Substitutions in a nanobody against an AbiEii/AbiGii toxin family protein

The target is a nucleotidyl transferase AbiEii/AbiGii toxin family protein.

Target sequence: MSHWESLFDEAVSIIAQANKSFPIVDSWTFGGGTALMLQINHRESFDIDIFIDDPQVLPYLNPTTQGYTLKMNPDDYQSDGTHALKIIFKEIGEIDYICAPGLTDEPTSRVSVRGVEVDLETPAEIIAKKVHYRGSTLQPRDMFDIACVARAYGDDYIIEALLPFKEKAAAALNVAENMDEGFARKIMGKLLFRDGYGDIAKSAQATTVSLLRSVCEHEPSVSVSPSSPSPR

Starting nanobody binder, numbered sequentially along the chain: QLQLVESGGGLVQAGGSLRLSCTASGSAFVMGWFRQGPGKEREFVAYIKILTGPTYYADSVKGRFTISRDNAKNTLYLQMNSLKSEDTAVYYCAVLPPFPNSAAVWGKGTRVTVSS

Backbone model:
């Protein structure tokens, strides 16, 4: 059973408590695997990923230093002090507050989630963040998500989102090419598939490799004219 | 203990201007102004983030009020222009200190009365 709803409500409640006096958290986005699940319903997802653009706000989101009221009892807190705060609920999931800017031209859509108006990250933005920030740390679940978005939106949708990030795409490609197939399949096999996406797990690694190669090898269109040089 | 001293309140005619000042005795992440009108809840007016400098305004005051800070004097200003009777309130300076212990610290307030 997914508990993302309880974690979402808690994450929003923490922001509301941080904003009780001054509205210091003035913008945030809902991203990551759960935001993707809400749009394409490809697998169960448990964690809540909230993105903010001001790292100075992170300490004010920490319930232990601020004395905020929570409905759930966290088991652990992890913070680097400047880029991320993770609140861990054992056997339920995690709330992550992460400092990262939007990467794509239209990174979000305004939607209602559980009665709250949120900036929900698009599938392109979610995939772009996975490739850009993970790069050489790409995980089997990320490959599954990439392949699922490719089925739902087409290969070109992924390729266009990743063109600005060729260096990170190349790092992710290296990982995807060299990841043990048995390991990747074992980890993806533990995912709770939805809406018939389970068949993608068999080909997700190969699909990811193909897409990332297309990004890395992409060349701009060339119009033919008397004065134009030919591409090499 | 962080202390706040407001000044500059008074009686002014509608359409007029007034400048509030607030001097803080300590470090801040955010400094700002709130107000409480007769029979109303305290409401946010404006704030400034000290290190990075961005300013934020309630919709009811955008374009009419300007928040600023004099770093040398550790003083926060609220320039209030085009005043309306609805702006009549006690204005409170407030500070959100650097973490930890981030509870807002409030001044005693300065009264602004806007007459017709």
């Amino acid at each position: 059973m997914s508990h993302w709803e309880s974690l979402f409500d808690e994450a929003v409640s923490i922001i509301a408590q941080a904003n009780k006096s001054f509205p210091i958290v003035d913008s945030w986005t809902f991203g990551g695997g759960t935001a993707l699940m809400l749009q394409i319903n490809h697998r169960e997802s448990f964690d809540i990923d909230i993105f903010i653009d001001d790292p100075q706000v992170l300490p004010y989101l920490n319930p232990t230093t601020q004395g905020y009221t929570l409905k759930m009892n966290p088991d652990d807190y992890q913070s680097d002090g400047t880029h991320a705060l993770k609140i861990i609920f054992k056997e339920i999931g995690e709330i992550d507050y992460i400092c990262a800017p939007g990467l794509t031209d239209e990174p979000t859509s305004r939607v209602s989630v559980r009665g709250v108006e949120v900036d929900l990250e698009t599938p392109a933005e979610i995939i772009a963040k996975k490739v850009h920030y993970r790069g050489s740390t790409l995980q089997p679940r990320d490959m599954f998500d990439i392949a699922c978005v490719a089925r739902a939106y087409g290969d070109d949708y992924i390729i266009e989102a990743l063109l600005p990030f060729k260096e990170k795409a190349a790092a992710a490609l290296n990982v995807a090419e060299n990841m043990d197939e048995g390991f990747a399949r074992k980890i993806m096999g533990k995912l709770l598939f939805r809406d018939g996406y389970g068949d993608i797990a068999k080909s997700a690694q190969a699909t990811t490799v193909s897409l990332l190669r297309s990004v890395c090898e992409h060349e701009p269109s060339v119009s033919v004219s008397p004065s134009s040089p030919s591409p090499r | 203990q962080l202390q706040l001293v407001e000044s500059g309140g008074g009686l002014v005619q509608a359409g007029g201007s007034l400048r509030l000042s607030c001097t803080a005795s300590g470090s801040a992440f955010v400094m700002g102004w709130f107000r409480q009108g007769p029979g109303k809840e305290r409401e946010f007016v404006a704030y400034i983030k000290i290190l990075t400098g961005p300013t934020y305004y309630a919709d009811s005051v955008k374009g009419r009020f300007t928040i600023s800070r004099d770093n040398a004097k550790n003083t926060l200003y609220l320039q209030m222009n085009s005043l309306k009777s609805e702006d009549t309130a006690v204005y409170y300076c407030a500070v959100l200190p650097p973490f930890p212990n981030s509870a807002a610290v409030w001044g005693k307030g300065t009264r602004v009365t806007v007459s017709s």

All structures and binding effects described here are predicted by computation, and none has been measured in a laboratory.

1. With the starting design as the template, the first mutant changes F to G at position 99. Binder F99 hydrogen bonds through its backbone to target Y60. The substitution has a neutral influence on predicted binding, and the template is kept. G99 only grazes target Y60 and Q66, while binder N101 gains a backbone-to-backbone hydrogen bond with target T65, which may offset the lost bond.

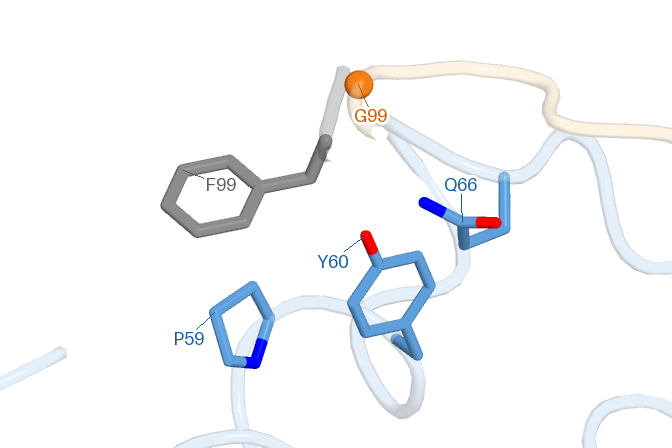
F to G at position 99, with the old side chain in gray, the new residue in orange, and target P59, Y60 and Q66 in blue. These views use one predicted model apiece and draw its polar contacts as dashes; the text counts only contacts that most of the models share.

2. This mutant changes V to T at position 30, where the valine rests against target F22. If this substitution is introduced, binding is expected to weaken sharply. The mutant cannot be placed reliably on the target, so its contacts are unknown. Threonine is about the size of valine but swaps a methyl for a hydroxyl, which suggests that polarity is poorly tolerated beside this aromatic ring.

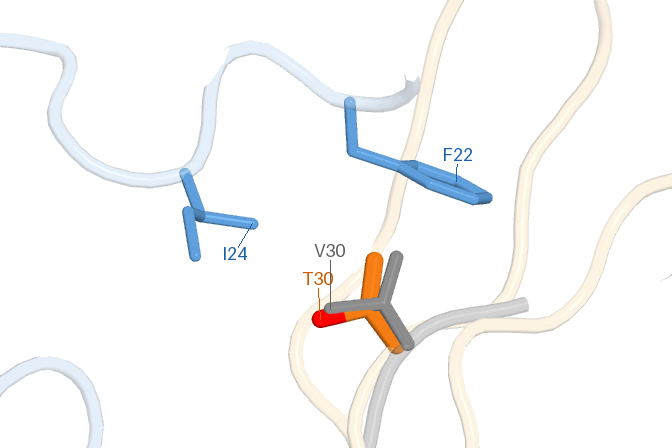
V to T at position 30, shown with target F22 and I24.

3. Binder A104 lies just within reach of target S21 and F22. Under the substitution of A to V at position 104, predicted affinity goes up, and the mutant becomes the template. V104 packs against target F22. Its branched side chain probably fills space that alanine leaves open, burying more of the hydrophobic ring.

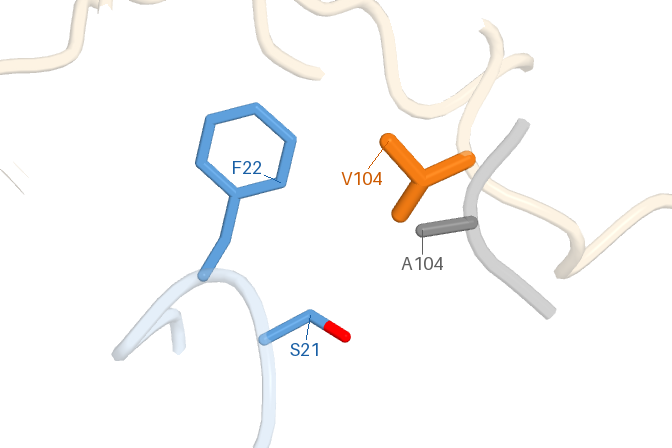
A to V at position 104, shown with target S21 and F22.

4. The next substitution is V to D at position 30, again replacing the valine that contacts target F22. The computed ranking places this mutant far below the template. No trustworthy bound arrangement emerges, so the reason must be inferred: a carboxylate is costly to strip of water beside a phenyl ring. Like threonine, aspartate points to a need for a nonpolar side chain here.

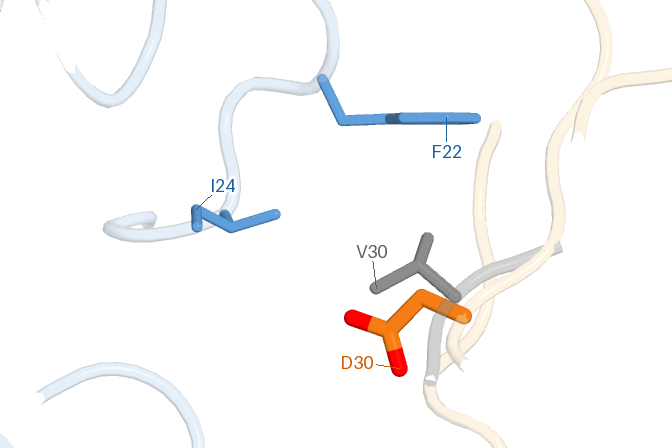
V to D at position 30, with the mutant laid onto the template's pose beside target F22 and I24.

5. This mutant combines Y to F at position 56 with P to S at position 98. Binder Y56 lies against target P23 and D26, and binder P98 brushes target Y60. The mutant is predicted to gain affinity, and both substitutions enter the template. F56 packs against target D26, and S98 remains marginal. Elsewhere, binder V30 gains contact with target I24, and binder L51 with target Q56. The binder may settle more closely, but neither substitution can be credited alone.

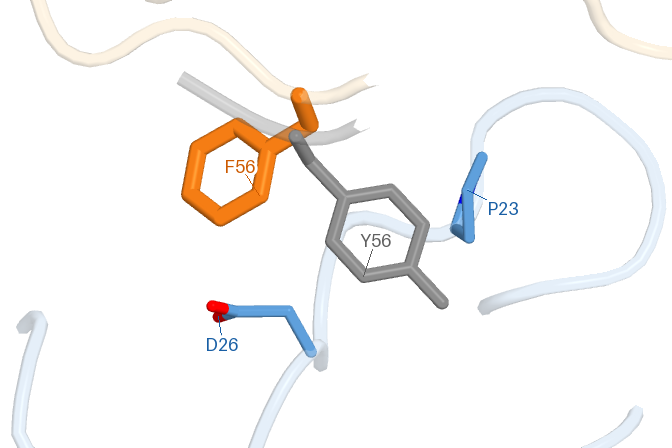
Y to F at position 56, shown with target P23 and D26.

6. Changing F to G at position 56 removes the ring that rests on target D26. The substitution disfavors binding in the model. G56 makes no stable target contact, and binder V30 loses target I24. Binder F44 now reaches target F22, while binder Y47 and K49 hydrogen bond to target D26 and the backbone of target I24, respectively. These gains apparently do not replace the ring's packing.

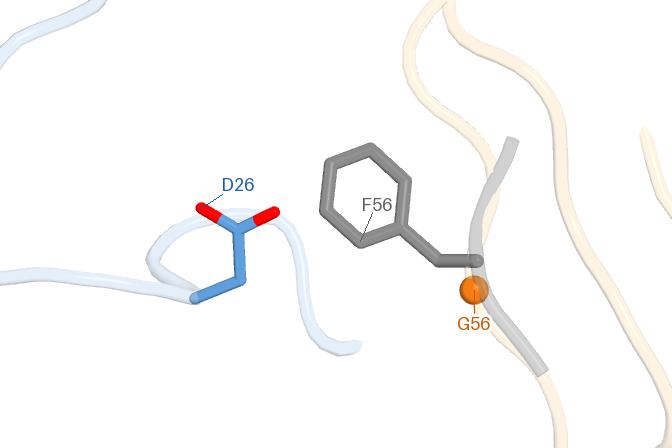
F to G at position 56, shown with target D26.

7. Binder P100 makes only glancing contact with target Q66. If P to G at position 100 is introduced, binding is predicted to improve, so this mutant becomes the template. The G100 backbone hydrogen bonds to target Y60 and Q66, and binder F29 gains packing against target V57. Proline restricts backbone angles and lacks an amide hydrogen, so glycine plausibly lets the loop turn its backbone toward these polar groups.

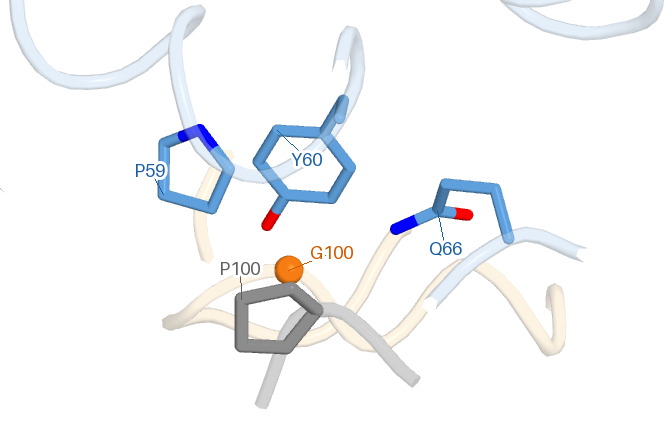
P to G at position 100, shown with target P59, Y60 and Q66.

8. Here the change is F to N at position 99, whose backbone bonds to target Y60. Under this substitution, computed affinity goes down. N99 only skims target Y60 and binder F29 loses target V57, although binder S102 gains a backbone hydrogen bond to target Q66. Glycine was tolerated here in an earlier template, so the cost may reflect asparagine's own preferences or the altered neighboring loop, rather than a strict need for a ring.

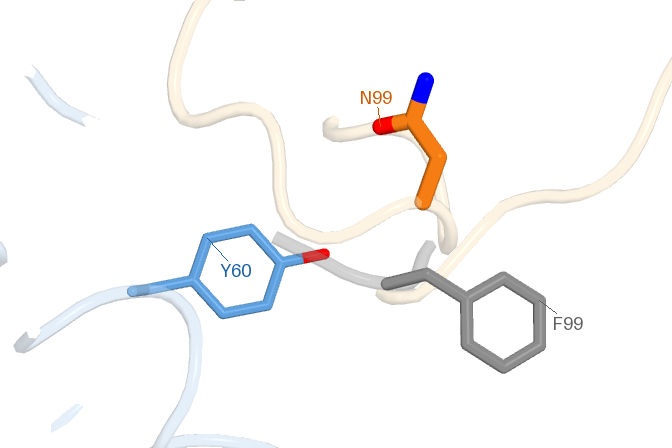
F to N at position 99, shown with target Y60.

9. This mutant pairs F to Y at position 56 with S to L at position 102. In the current template, F56 contacts target P23 and D26, and S102 hydrogen bonds to target Q66. The prediction places the pair below the template. Y56 keeps the same partners, L102 lies against target Y60, Q66 and Y68, and binder K49 adds packing against target D54. Trading serine's hydrogen bond for bulk may be unfavorable, but the restored tyrosine hydroxyl could also contribute.

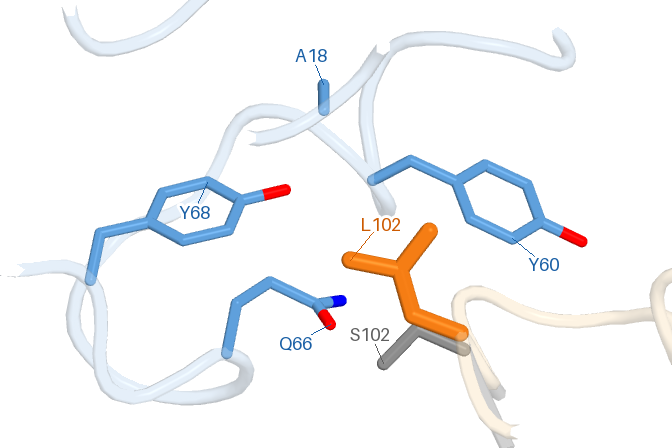
S to L at position 102, shown with target A18, Y60, Q66 and Y68.

10. The substitution G to W at position 100 replaces the glycine whose backbone bonds to target Y60 and Q66. The mutant is expected to lose a great deal of affinity. W100 finds no lasting target contact, binder F99 loses its backbone bond to target Y60, and binder V30 loses target I24. The large indole probably prevents the close approach that glycine allows the loop.

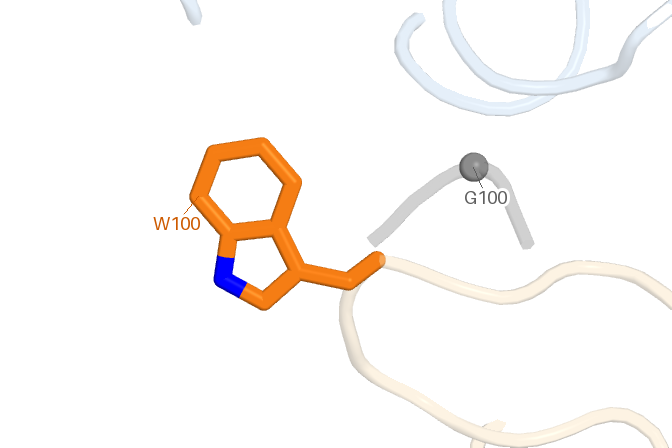
G to W at position 100, with the old binder laid onto the new pose and no target residue near enough to draw.

11. Binder G32 scarcely reaches target F22. Changing G to V at position 32 strongly disfavors predicted binding. V32 does pack against target F22, but binder V30 and F44 lose target I24 and P23, respectively. Binder K49 moves its salt bridge from target D54 to D26 and bonds to the target I24 backbone, while binder S98 bonds to target Q56. The added bulk seems to push the surrounding interface out of register.

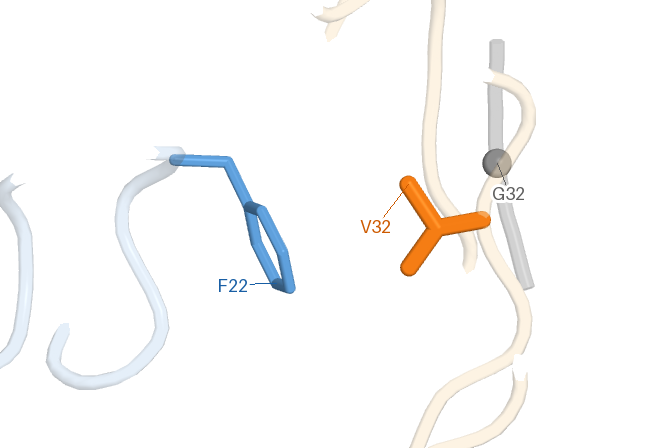
G to V at position 32, shown with target F22.

12. This mutant changes F to D at position 56, where the ring sits against target P23 and D26. With this substitution in the binder, binding is predicted to weaken. D56 only brushes target P23, and binder V30 loses target I24. As with glycine, missing aromatic packing is a likely cause, and the new negative charge may also repel target D26.

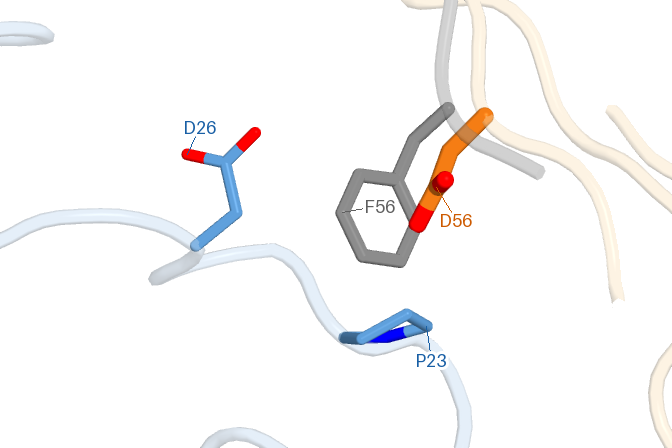
F to D at position 56, shown with target P23 and D26.

13. Next, F to M at position 29 accompanies G to N at position 100. Binder F29 packs against target I24, Q56, V57 and Y60, and the G100 backbone bonds to target Y60 and Q66. Under these substitutions, modelled affinity drops steeply. M29 merely grazes target Q56 and Y60, and N100 hardly reaches target T65. Binder P97 loses its bond to target Y60, although binder F99 gains packing with target P59 and Y60 and a backbone bond to target Q66. Lost ring packing, a reshaped loop, or both could be responsible.

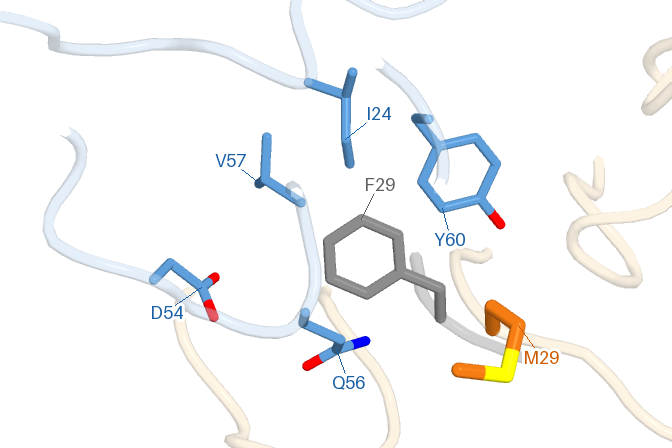
F to M at position 29, shown with target I24, D54, Q56, V57 and Y60.

14. The substitution L to D at position 96 replaces a leucine nestled among target F22, I24 and Y60. The calculation ranks this mutant far below the template. D96 still contacts target F22 and Y60 and hydrogen bonds to the latter, but binder P97 and F99 lose their backbone bonds to that tyrosine, and binder F29 loses target V57. New packing by binder K49 and F99 does not compensate. Burying a charge in this hydrophobic cluster probably costs more than the new bond returns.

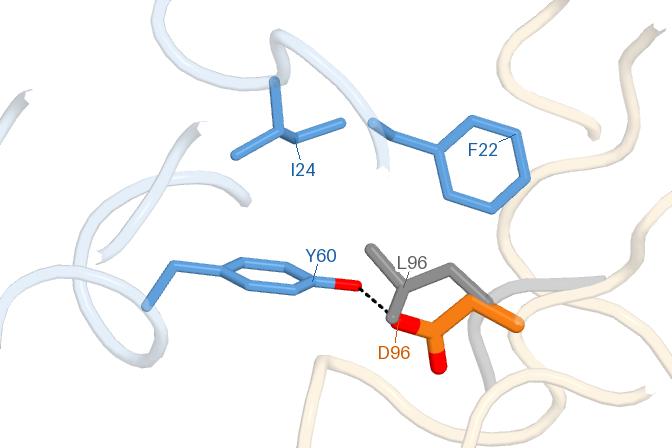
L to D at position 96, shown with target F22, I24 and Y60.

15. This mutant changes P to V at position 97, where the backbone hydrogen bonds to target Y60. It is predicted to lose affinity by a wide margin. V97 keeps that bond, but binder G100 loses its own to target Y60, and binder F29 loses target V57. The local contacts do not explain so large an effect; proline may hold the loop in a shape that positions its neighbors.

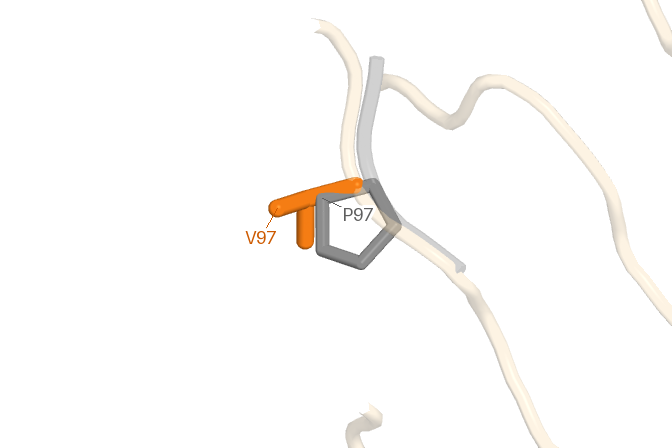
P to V at position 97, with no target residue near enough to draw.

The best design overall is mutant 7, which ranks far above the start and has a confidently predicted interface. It carries Y to F at position 56, P to S at position 98, P to G at position 100 and A to V at position 104.

Its sequence: QLQLVESGGGLVQAGGSLRLSCTASGSAFVMGWFRQGPGKEREFVAYIKILTGPTFYADSVKGRFTISRDNAKNTLYLQMNSLKSEDTAVYYCAVLPSFGNSAVVWGKGTRVTVSS

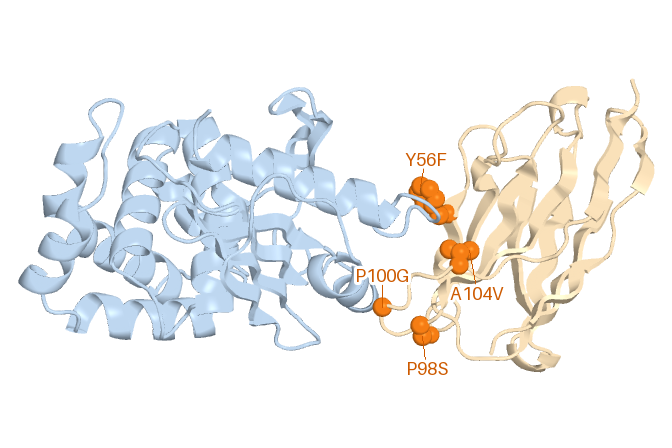
The whole final complex, with the target in pale blue, the binder in pale orange, and side chains that differ from the start as orange spheres.

The predictions favor a binder that surrounds target F22, I24 and Y60 with well-fitted nonpolar side chains. Binder V30, F34, Y47, A94, L96 and V104 gather around target F22, while binder F29 spans from target I24 in a loop to the helical Q56, V57 and Y60. Nearby, binder F44 and Y47 cover target P23, and binder K49 forms a salt bridge with target D54. An aromatic ring is preferred at binder position 56, against target P23 and D26.

At target Y60 and Q66, the predictions favor hydrogen bonds from a suitably shaped binder loop, with proline at 97, phenylalanine retained at 99, glycine at 100 and probably serine at 102. They disfavor polarity at binder position 30, negative charge at 56 or 96, and added bulk at 32 or 100. Extra hydrophobic volume is predicted to help where there appears to be room, as at 104, and to hurt where it displaces existing contacts, as at 32.